Side-chain choices for a minibinder against an actinomycete DUF892 family protein

The binder covers a mostly helical surface on a DUF892 family protein from Actinomycetes, where acidic and basic side chains lie among aliphatic and aromatic ones. The binder is a helical miniprotein of 64 residues. All structures and outcomes here come from computation, with no assay behind them.

Target sequence: MRITVALRELYDAESALAGELLRIADRHEKEQEIHHVARDLVRWSRDHVREIAEAGARYGLDLGEPELENPDPPTEEAGELPGDDSDPDLLLLADLRRLYRMAAGVSLDWDLLGQGAQVTADAGLLALTKRCHPQSLRQMSWADAMLKTVSPQILVT

Starting binder: SDEERRRALRITRRIMKMQFEDPELNAIANAAVMDGGPADPILARFPPEDREAARIQMERLGLI

Here is the predicted structure of the unmutated complex.
């Protein structure tokens, strides 16, 4: 895979992850851990987007500033959610499952980029991946922890 | 109980805050998730009465 393609895909994926973390924090305001920790974790995704844009410049890639070009992927309409229309527990479970999959995808993309940087002996790119990959793994681990907390409670009621 | 939930949240928030505010602890947490390095220095920042609760949260978060 070409390095510029990987950087573009990571830029888009990290931007989308930042948006999803914010959306989940707002949607589940009464879930205190989700509300607070998801907002904290956005900082890493925003930092990663900025670092990817800066690194891309060395490869002639103009990603622009990490704008408030909202990293929102197309979202479901407000009144039509996956699963059950009026079950906030199923909505929470769906949101956390989506968040986990997004963070896992970002983590995978960092791992692949790191392998590419190692093969090409690109020290700057390797340093980028060594800073960002572990934070994406920690975002994924938090989503997993929340799933393990809420899923049994929802499924047994 | 509500008290136990509030304590767990406070401890979780402190674990996360350490990572944003202390580059050494952030590096230790990064190593823990990447390579399985020891996370004992994070636990040591808690008072003794909170260390079992902090260990539970760190295990839940994948740090140990």
């Amino acid at each position: 895979m070409r390095i510029t393609v990987a950087l573009r895909e990571l830029y888009d994926a990290e931007s989308a992850l930042a948006g999803e973390l914010l959306r989940i924090a707002d949607r589940h305001e009464k879930e205190q851990e989700i509300h607070h920790v998801a907002r904290d974790l956005v900082r890493w995704s925003r930092d990663h987007v900025r670092e990817i844009a800066e690194a891309g410049a060395r490869y002639g890639l103009d990603l622009g500033e990490p704008e408030l070009e909202n990293p929102d992927p197309p979202t479901e309409e407000a009144g039509e959610l996956p699963g059950d229309d009026s079950d906030p527990d199923l909505l929470l479970l769906a949101d956390l499952r989506r968040l986990y999959r997004m963070a896992a995808g970002v983590s995978l993309d960092w791992d692949l980029l790191g392998q590419g940087a190692q093969v090409t002996a690109d020290a700057g790119l390797l340093a980028l991946t060594k800073r960002c990959h572990p934070q994406s793994l920690r975002q994924m681990s938090w989503a997993d922890a929340m799933l393990k907390t809420v899923s049994p409670q929802i499924l047994v009621t | 109980s509500d008290e136990e939930r509030r304590r767990a949240l406070r401890i979780t928030r402190r674990i996360m805050k350490m990572q944003f505010e202390d580059p050494e602890l952030n590096a230790i947490a990064n190593a823990a998730v990447m390579d399985g390095g020891p996370a004992d220095p994070i636990l040591a920042r808690f008072p003794p009465e909170d260390r079992e609760a902090a260990r539970i949260q760190m295990e839940r978060l994948g740090l140990i």

Each candidate is built from the working design, meaning the best so far, and compared with it. Substitutions are always in the binder.

1. Leu9Glu/Arg60Ile. Leu9, in the first helix, rests against target Gln32 and Glu33, while Arg60, in the fourth, forms a salt bridge with that same Glu33. This candidate is predicted to be a much weaker binder. Ile60 meets target Ala145, and Glu9 puts a negative charge beside target Glu33 just as the salt bridge disappears. Repulsion is a plausible cause, though the two substitutions cannot be separated.

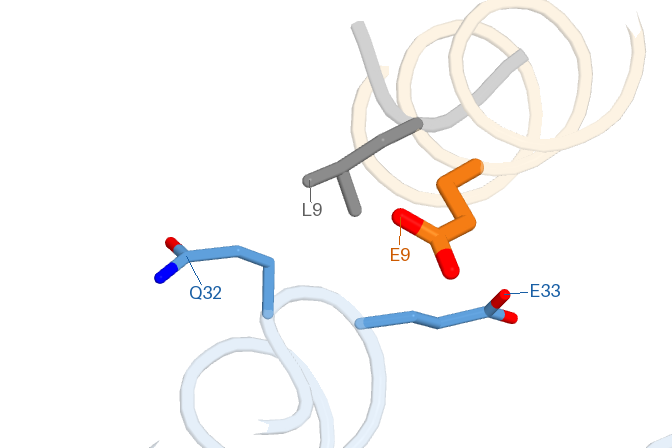
Leu9Glu near target Gln32 and Glu33, with the old side chain gray, the new one orange and target residues blue. The close-ups each come from a single predicted structure, whose polar contacts are dashed; the discussion ignores those that don't recur across predictions.

2. Lys17Arg/Arg60Gln. Lys17, in the first helix, has no lasting contact with the target, and Arg60 pairs with target Glu33. The prediction places this candidate far above the working design. Arg17 bridges to target Asp40, which binder Arg13 gives up, despite lying near target Arg43. Gln60 settles against target Ala145 and Lys148, and binder Leu9 gains target Met146 and Thr149. Either substitution could drive the gain, and both are carried forward.

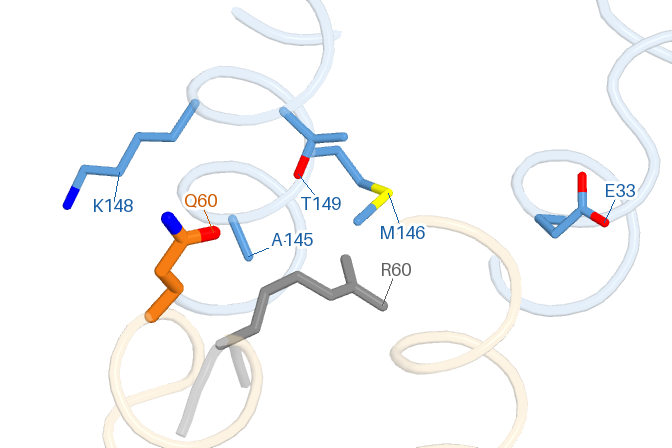
Arg60Gln with target Glu33, Ala145, Met146, Lys148 and Thr149.

3. Gln19Glu. Gln19, in the first helix, hydrogen-bonds to target Arg138. Modelled recognition of the target is much poorer. Glu19 does form a salt bridge with Arg138, but the binder shifts and its Leu9 loses target Met146 and Thr149. The new charge pair apparently fails to pay for the disturbed fit elsewhere.

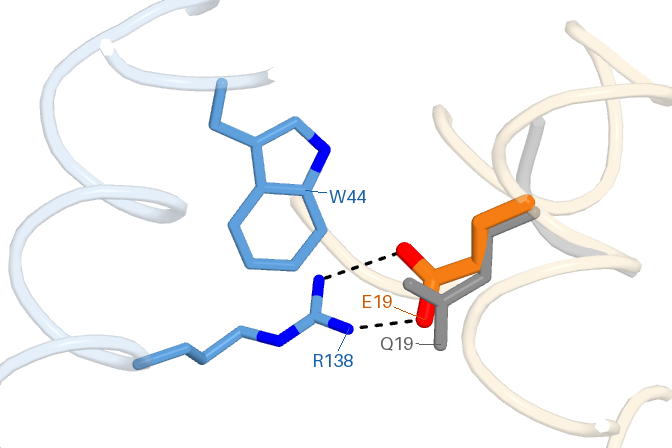
Gln19Glu with target Trp44 and Arg138, the old binder overlaid on the new pose.

4. Asn30Glu. Asn30, in the second helix, touches target Pro134 and hydrogen-bonds to target Arg138. The computed effect on target engagement is an improvement. Glu30 keeps the Pro134 contact, loses the hydrogen bond and shows no salt bridge, so the contacts do not explain the gain. The working design is now Lys17Arg/Asn30Glu/Arg60Gln.

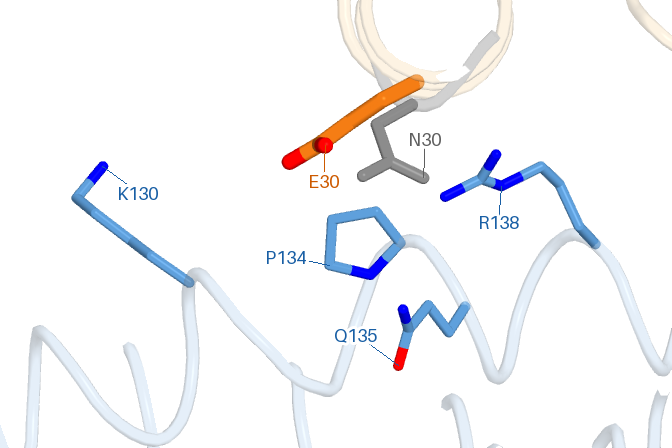
Asn30Glu with target Lys130, Pro134, Gln135 and Arg138.

5. Ser1Tyr/Ala8Thr. Ser1, at the N-terminus, has no regular target partner, and Ala8, in the first helix, just grazes target Thr149. As far as predicted binding goes, the pair is severely detrimental. The binder can no longer be placed reliably, so there are no new contacts to read. Beta-branched threonine suits a helix less well than alanine, but the tyrosine could also be responsible.

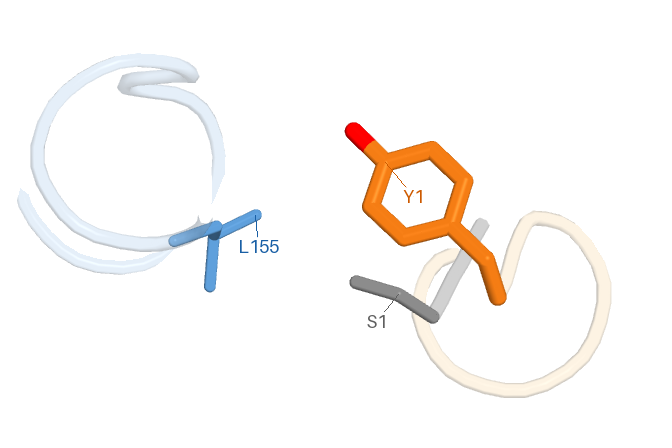
Ser1Tyr near target Leu155, the variant overlaid on the earlier design's pose.

6. Ala29Ile/Glu30Asn. In the second helix, Ala29 brushes target Arg138 and Glu30 lies against target Pro134. Binding is expected to be badly impaired. Ile29 leans on Arg138 and Asn30 still reaches Pro134, but binder Met34 loses target His133. Reversing candidate 4 probably accounts for part of the drop, and the bulkier isoleucine may add to it.

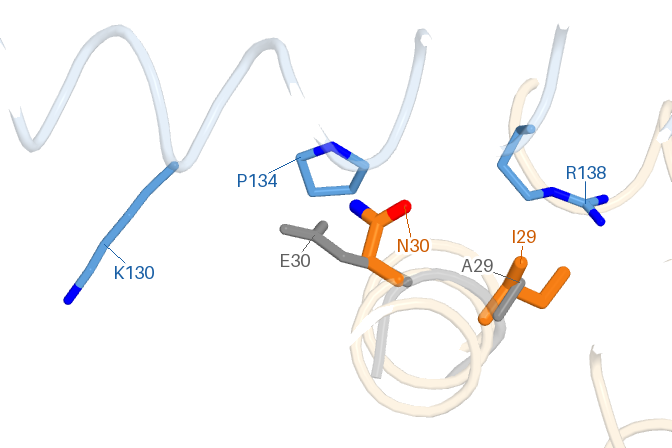
Ala29Ile/Glu30Asn with target Lys130, Pro134 and Arg138.

7. Arg13Ser/Gln57Glu. Arg13, in the first helix, lies across target Glu33, His36 and Val37, while Gln57, in the fourth, only skims target Thr149. This candidate is modelled as neither appreciably stronger nor weaker, so the working design stays. Ser13 retains only Glu33, and Glu57 remains marginal. Binder Arg17 picks up target His36 and Val37, which may compensate for the shorter side chain.

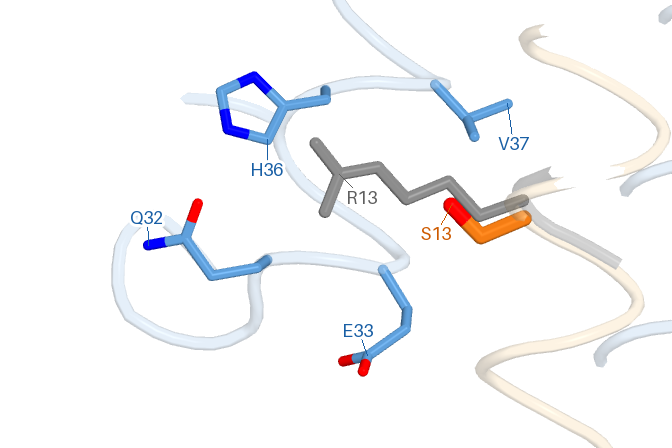
Arg13Ser with target Gln32, Glu33, His36 and Val37.

8. Leu9Val/Glu30Ala. Leu9 contacts target Glu33, Met146 and Thr149, and Glu30 contacts target Pro134. The calculation puts this candidate far below the working design, and yields no dependable binding arrangement. Shortening both side chains may loosen two separate parts of the interface, though neither change is tested alone.

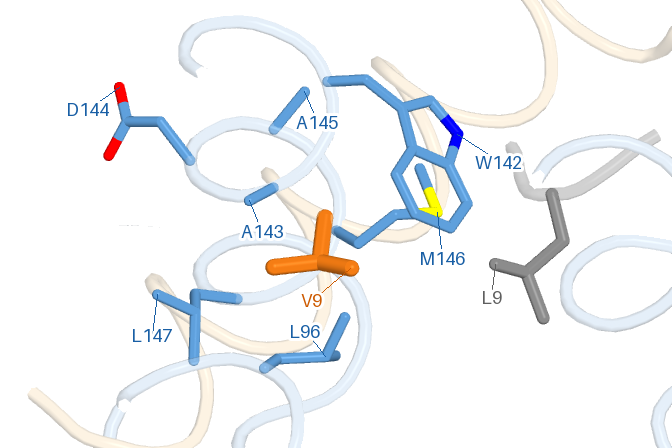
Leu9Val with target Trp142, Ala145, Met146 and neighbors, the variant overlaid on the earlier design's pose.

9. Glu30Arg. Glu30 sits against target Pro134. With the charge reversed, predicted recognition is about equal to that of the working design, which keeps its glutamate. Arg30 preserves the Pro134 contact and hydrogen-bonds to the backbone of target Lys130. A long side chain with a polar tip seems to matter more here than the sign of its charge.

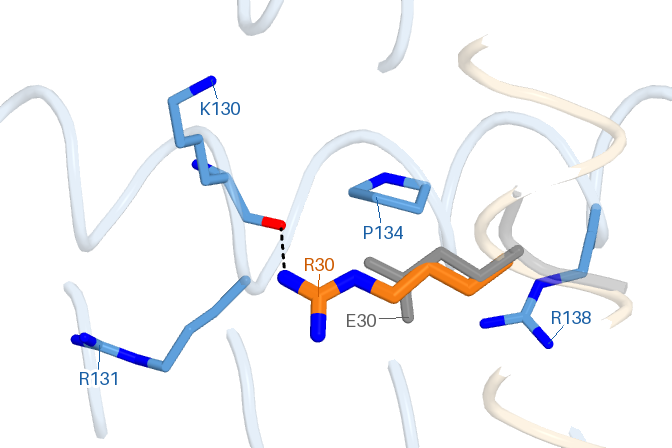
Glu30Arg with target Lys130, Arg131, Pro134 and Arg138.

10. Phe20Met. Phe20, in the first helix, nestles against target Asp40, Leu41 and Trp44. Modelled engagement is comparable to the working design's, and the substitution is not kept. Met20 holds all three contacts and adds a backbone hydrogen bond with target Arg43, while binder Arg17 loses its salt bridge. A large, flexible hydrophobic side chain can apparently stand in for the ring.

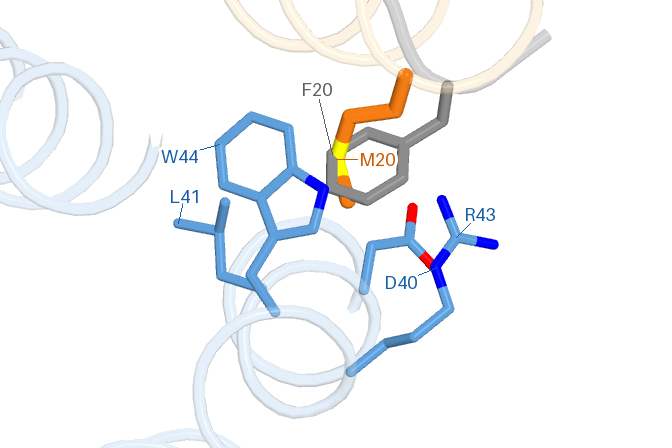
Phe20Met with target Asp40, Leu41, Arg43 and Trp44.

11. Gln57Asn/Gln60His. In the fourth helix, Gln57 has a glancing contact with target Thr149, and Gln60 rests on target Ala145. For computed binding, this pair is strongly detrimental, and the complex becomes uncertain. Asparagine favors helices less than glutamine does, and the histidine ring may fit poorly against Ala145, but both explanations are guesses.

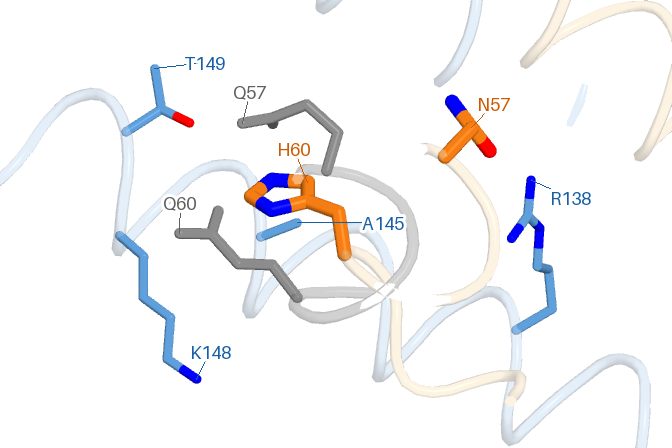
Gln57Asn/Gln60His with target Arg138, Ala145, Lys148 and Thr149.

12. Glu30Leu. The starting point is again Glu30 against target Pro134. Predicted binding is impaired. Leu30 still touches the proline, but binder Met34 loses target His133. Since glutamate and arginine both fare better, a purely hydrophobic side chain probably suits this spot less than one whose tip can face water.

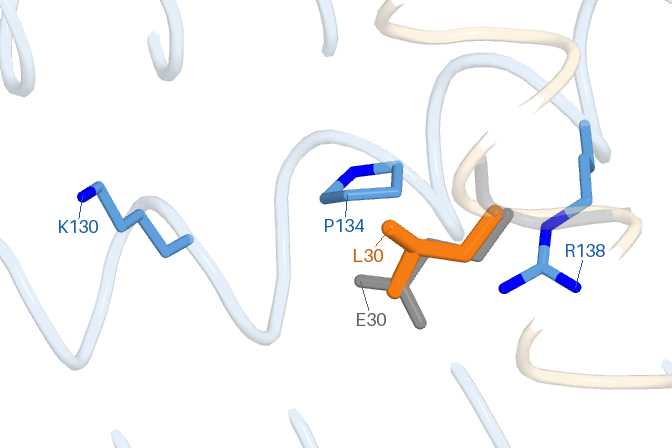
Glu30Leu with target Lys130, Pro134 and Arg138.

13. Ser1Gly. The terminal Ser1 makes no persistent contact with the target. This candidate is expected to bind about as well as the working design, and is not adopted. Gly1 only brushes target Gln153, consistent with a loose chain end that contributes little.

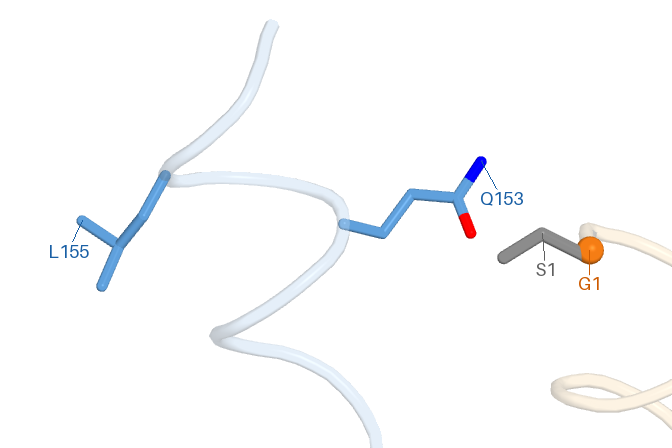
Ser1Gly with target Gln153 and Leu155.

14. Arg45His. Arg45, in the third helix, does not engage the target. The prediction places this candidate roughly level with the working design, which stays as it is. His45 finds no partner either, probably because the position lies outside the interface.

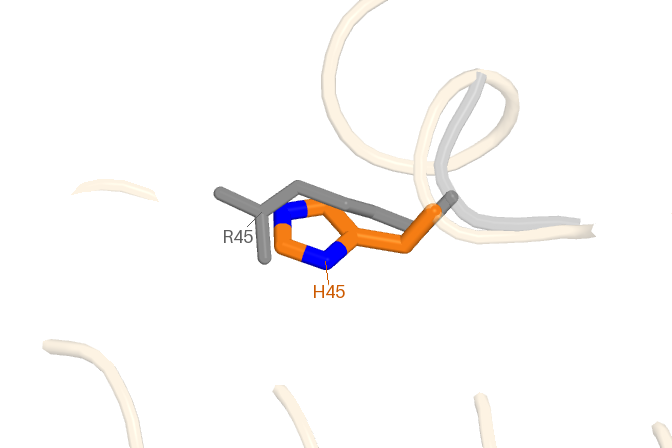
Arg45His, with no target residue close enough to draw.

15. Ser1Thr/Val33Arg. Ser1 has no settled target contact, while binder Val33, in the second helix, presses against target Arg138. Computed recognition is far poorer. Neither new residue holds on to the target, and binder Glu30 and Met34 both lose target Pro134, with Met34 also leaving target His133. An arginine introduced beside Arg138 is the likelier culprit, through bulk or repulsion, although it is not tested alone.

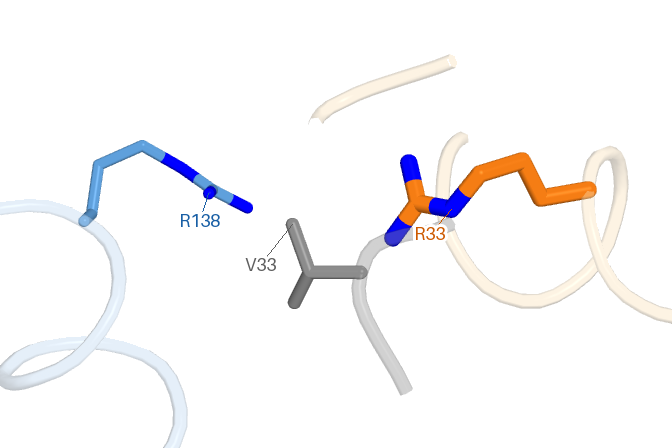
Val33Arg with target Arg138, the old binder overlaid on the new pose.

16. Phe20Asn. Phe20 covers target Asp40, Leu41 and Trp44. The predicted effect on engagement is a large reduction, and no trustworthy placement of the binder emerges. Set beside the tolerated methionine, this suggests that asparagine is too small and polar to cover the leucine and tryptophan.

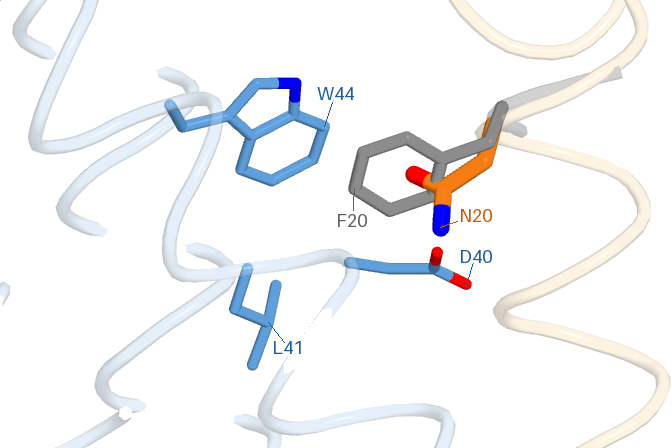
Phe20Asn with target Asp40, Leu41 and Trp44, the variant overlaid on the earlier design's pose.

17. Glu30Pro/Met34Leu. Both old residues touch target Pro134, and Met34 also reaches target His133. The pair is modelled as highly detrimental to binding. Neither replacement keeps a stable contact, and binder Asn26 and Val33 both let go of target Arg138. Proline lacks the backbone NH that a helix needs and may distort this one, though the leucine could contribute too.

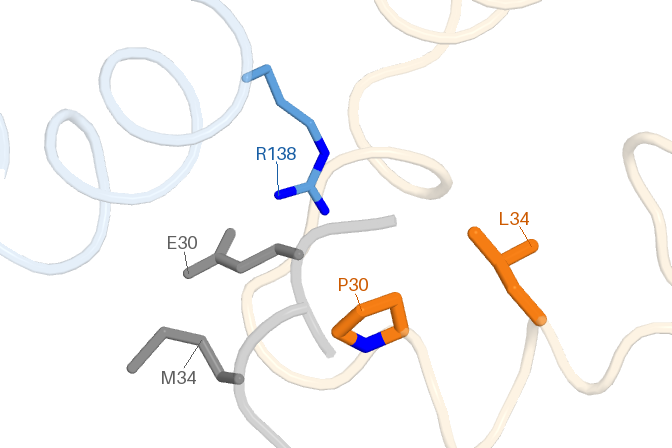
Glu30Pro/Met34Leu with target Arg138, the old binder overlaid on the new pose.

The best design overall is candidate 4, which carries Lys17Arg/Asn30Glu/Arg60Gln. It is predicted to bind far better than the starting binder, with a confidently modelled interface.

Final binder: SDEERRRALRITRRIMRMQFEDPELNAIAEAAVMDGGPADPILARFPPEDREAARIQMEQLGLI

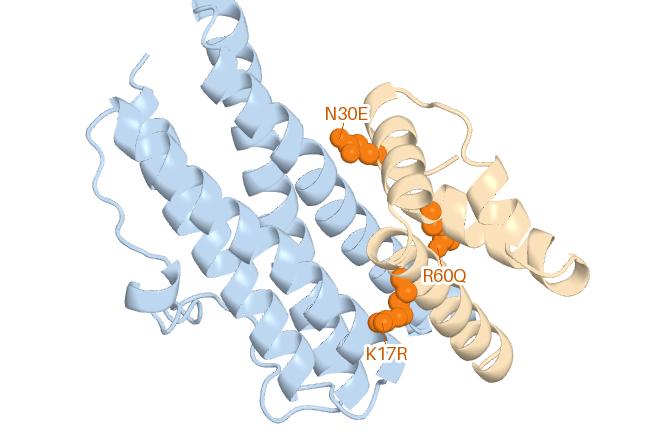
The whole final complex, with the target pale blue, the binder pale orange and side chains that differ from the start as orange spheres.

For this target, the predictions favor a large hydrophobic side chain, Phe or Met, at binder position 20, over target Leu41 and Trp44. They favor neutral Gln19 facing target Arg138, and a long side chain of either charge, Glu or Arg, at position 30 against target Pro134. Arg17 near target Asp40 and Gln60 on target Ala145 are favored as a pair.

Binder Leu9, Val33 and Met34 look worth keeping, although each is changed only alongside another residue. Binder Met16 and Leu61, which contact target Trp142, and Asn26, which hydrogen-bonds to target Arg138, also form part of the interface but are untested. Position 45 tolerates histidine, position 1 tolerates glycine, and Arg13Ser/Gln57Glu makes little difference.

The predictions argue against Glu19, Asn20 and Leu30 in the binder, and Asn30 trails glutamate. Less certainly, they discourage an acid at position 9 beside target Glu33, an arginine at position 33 beside target Arg138, and a proline in the second helix. A new salt bridge is no guarantee of a gain here, so judge it by what happens to the rest of the modelled interface.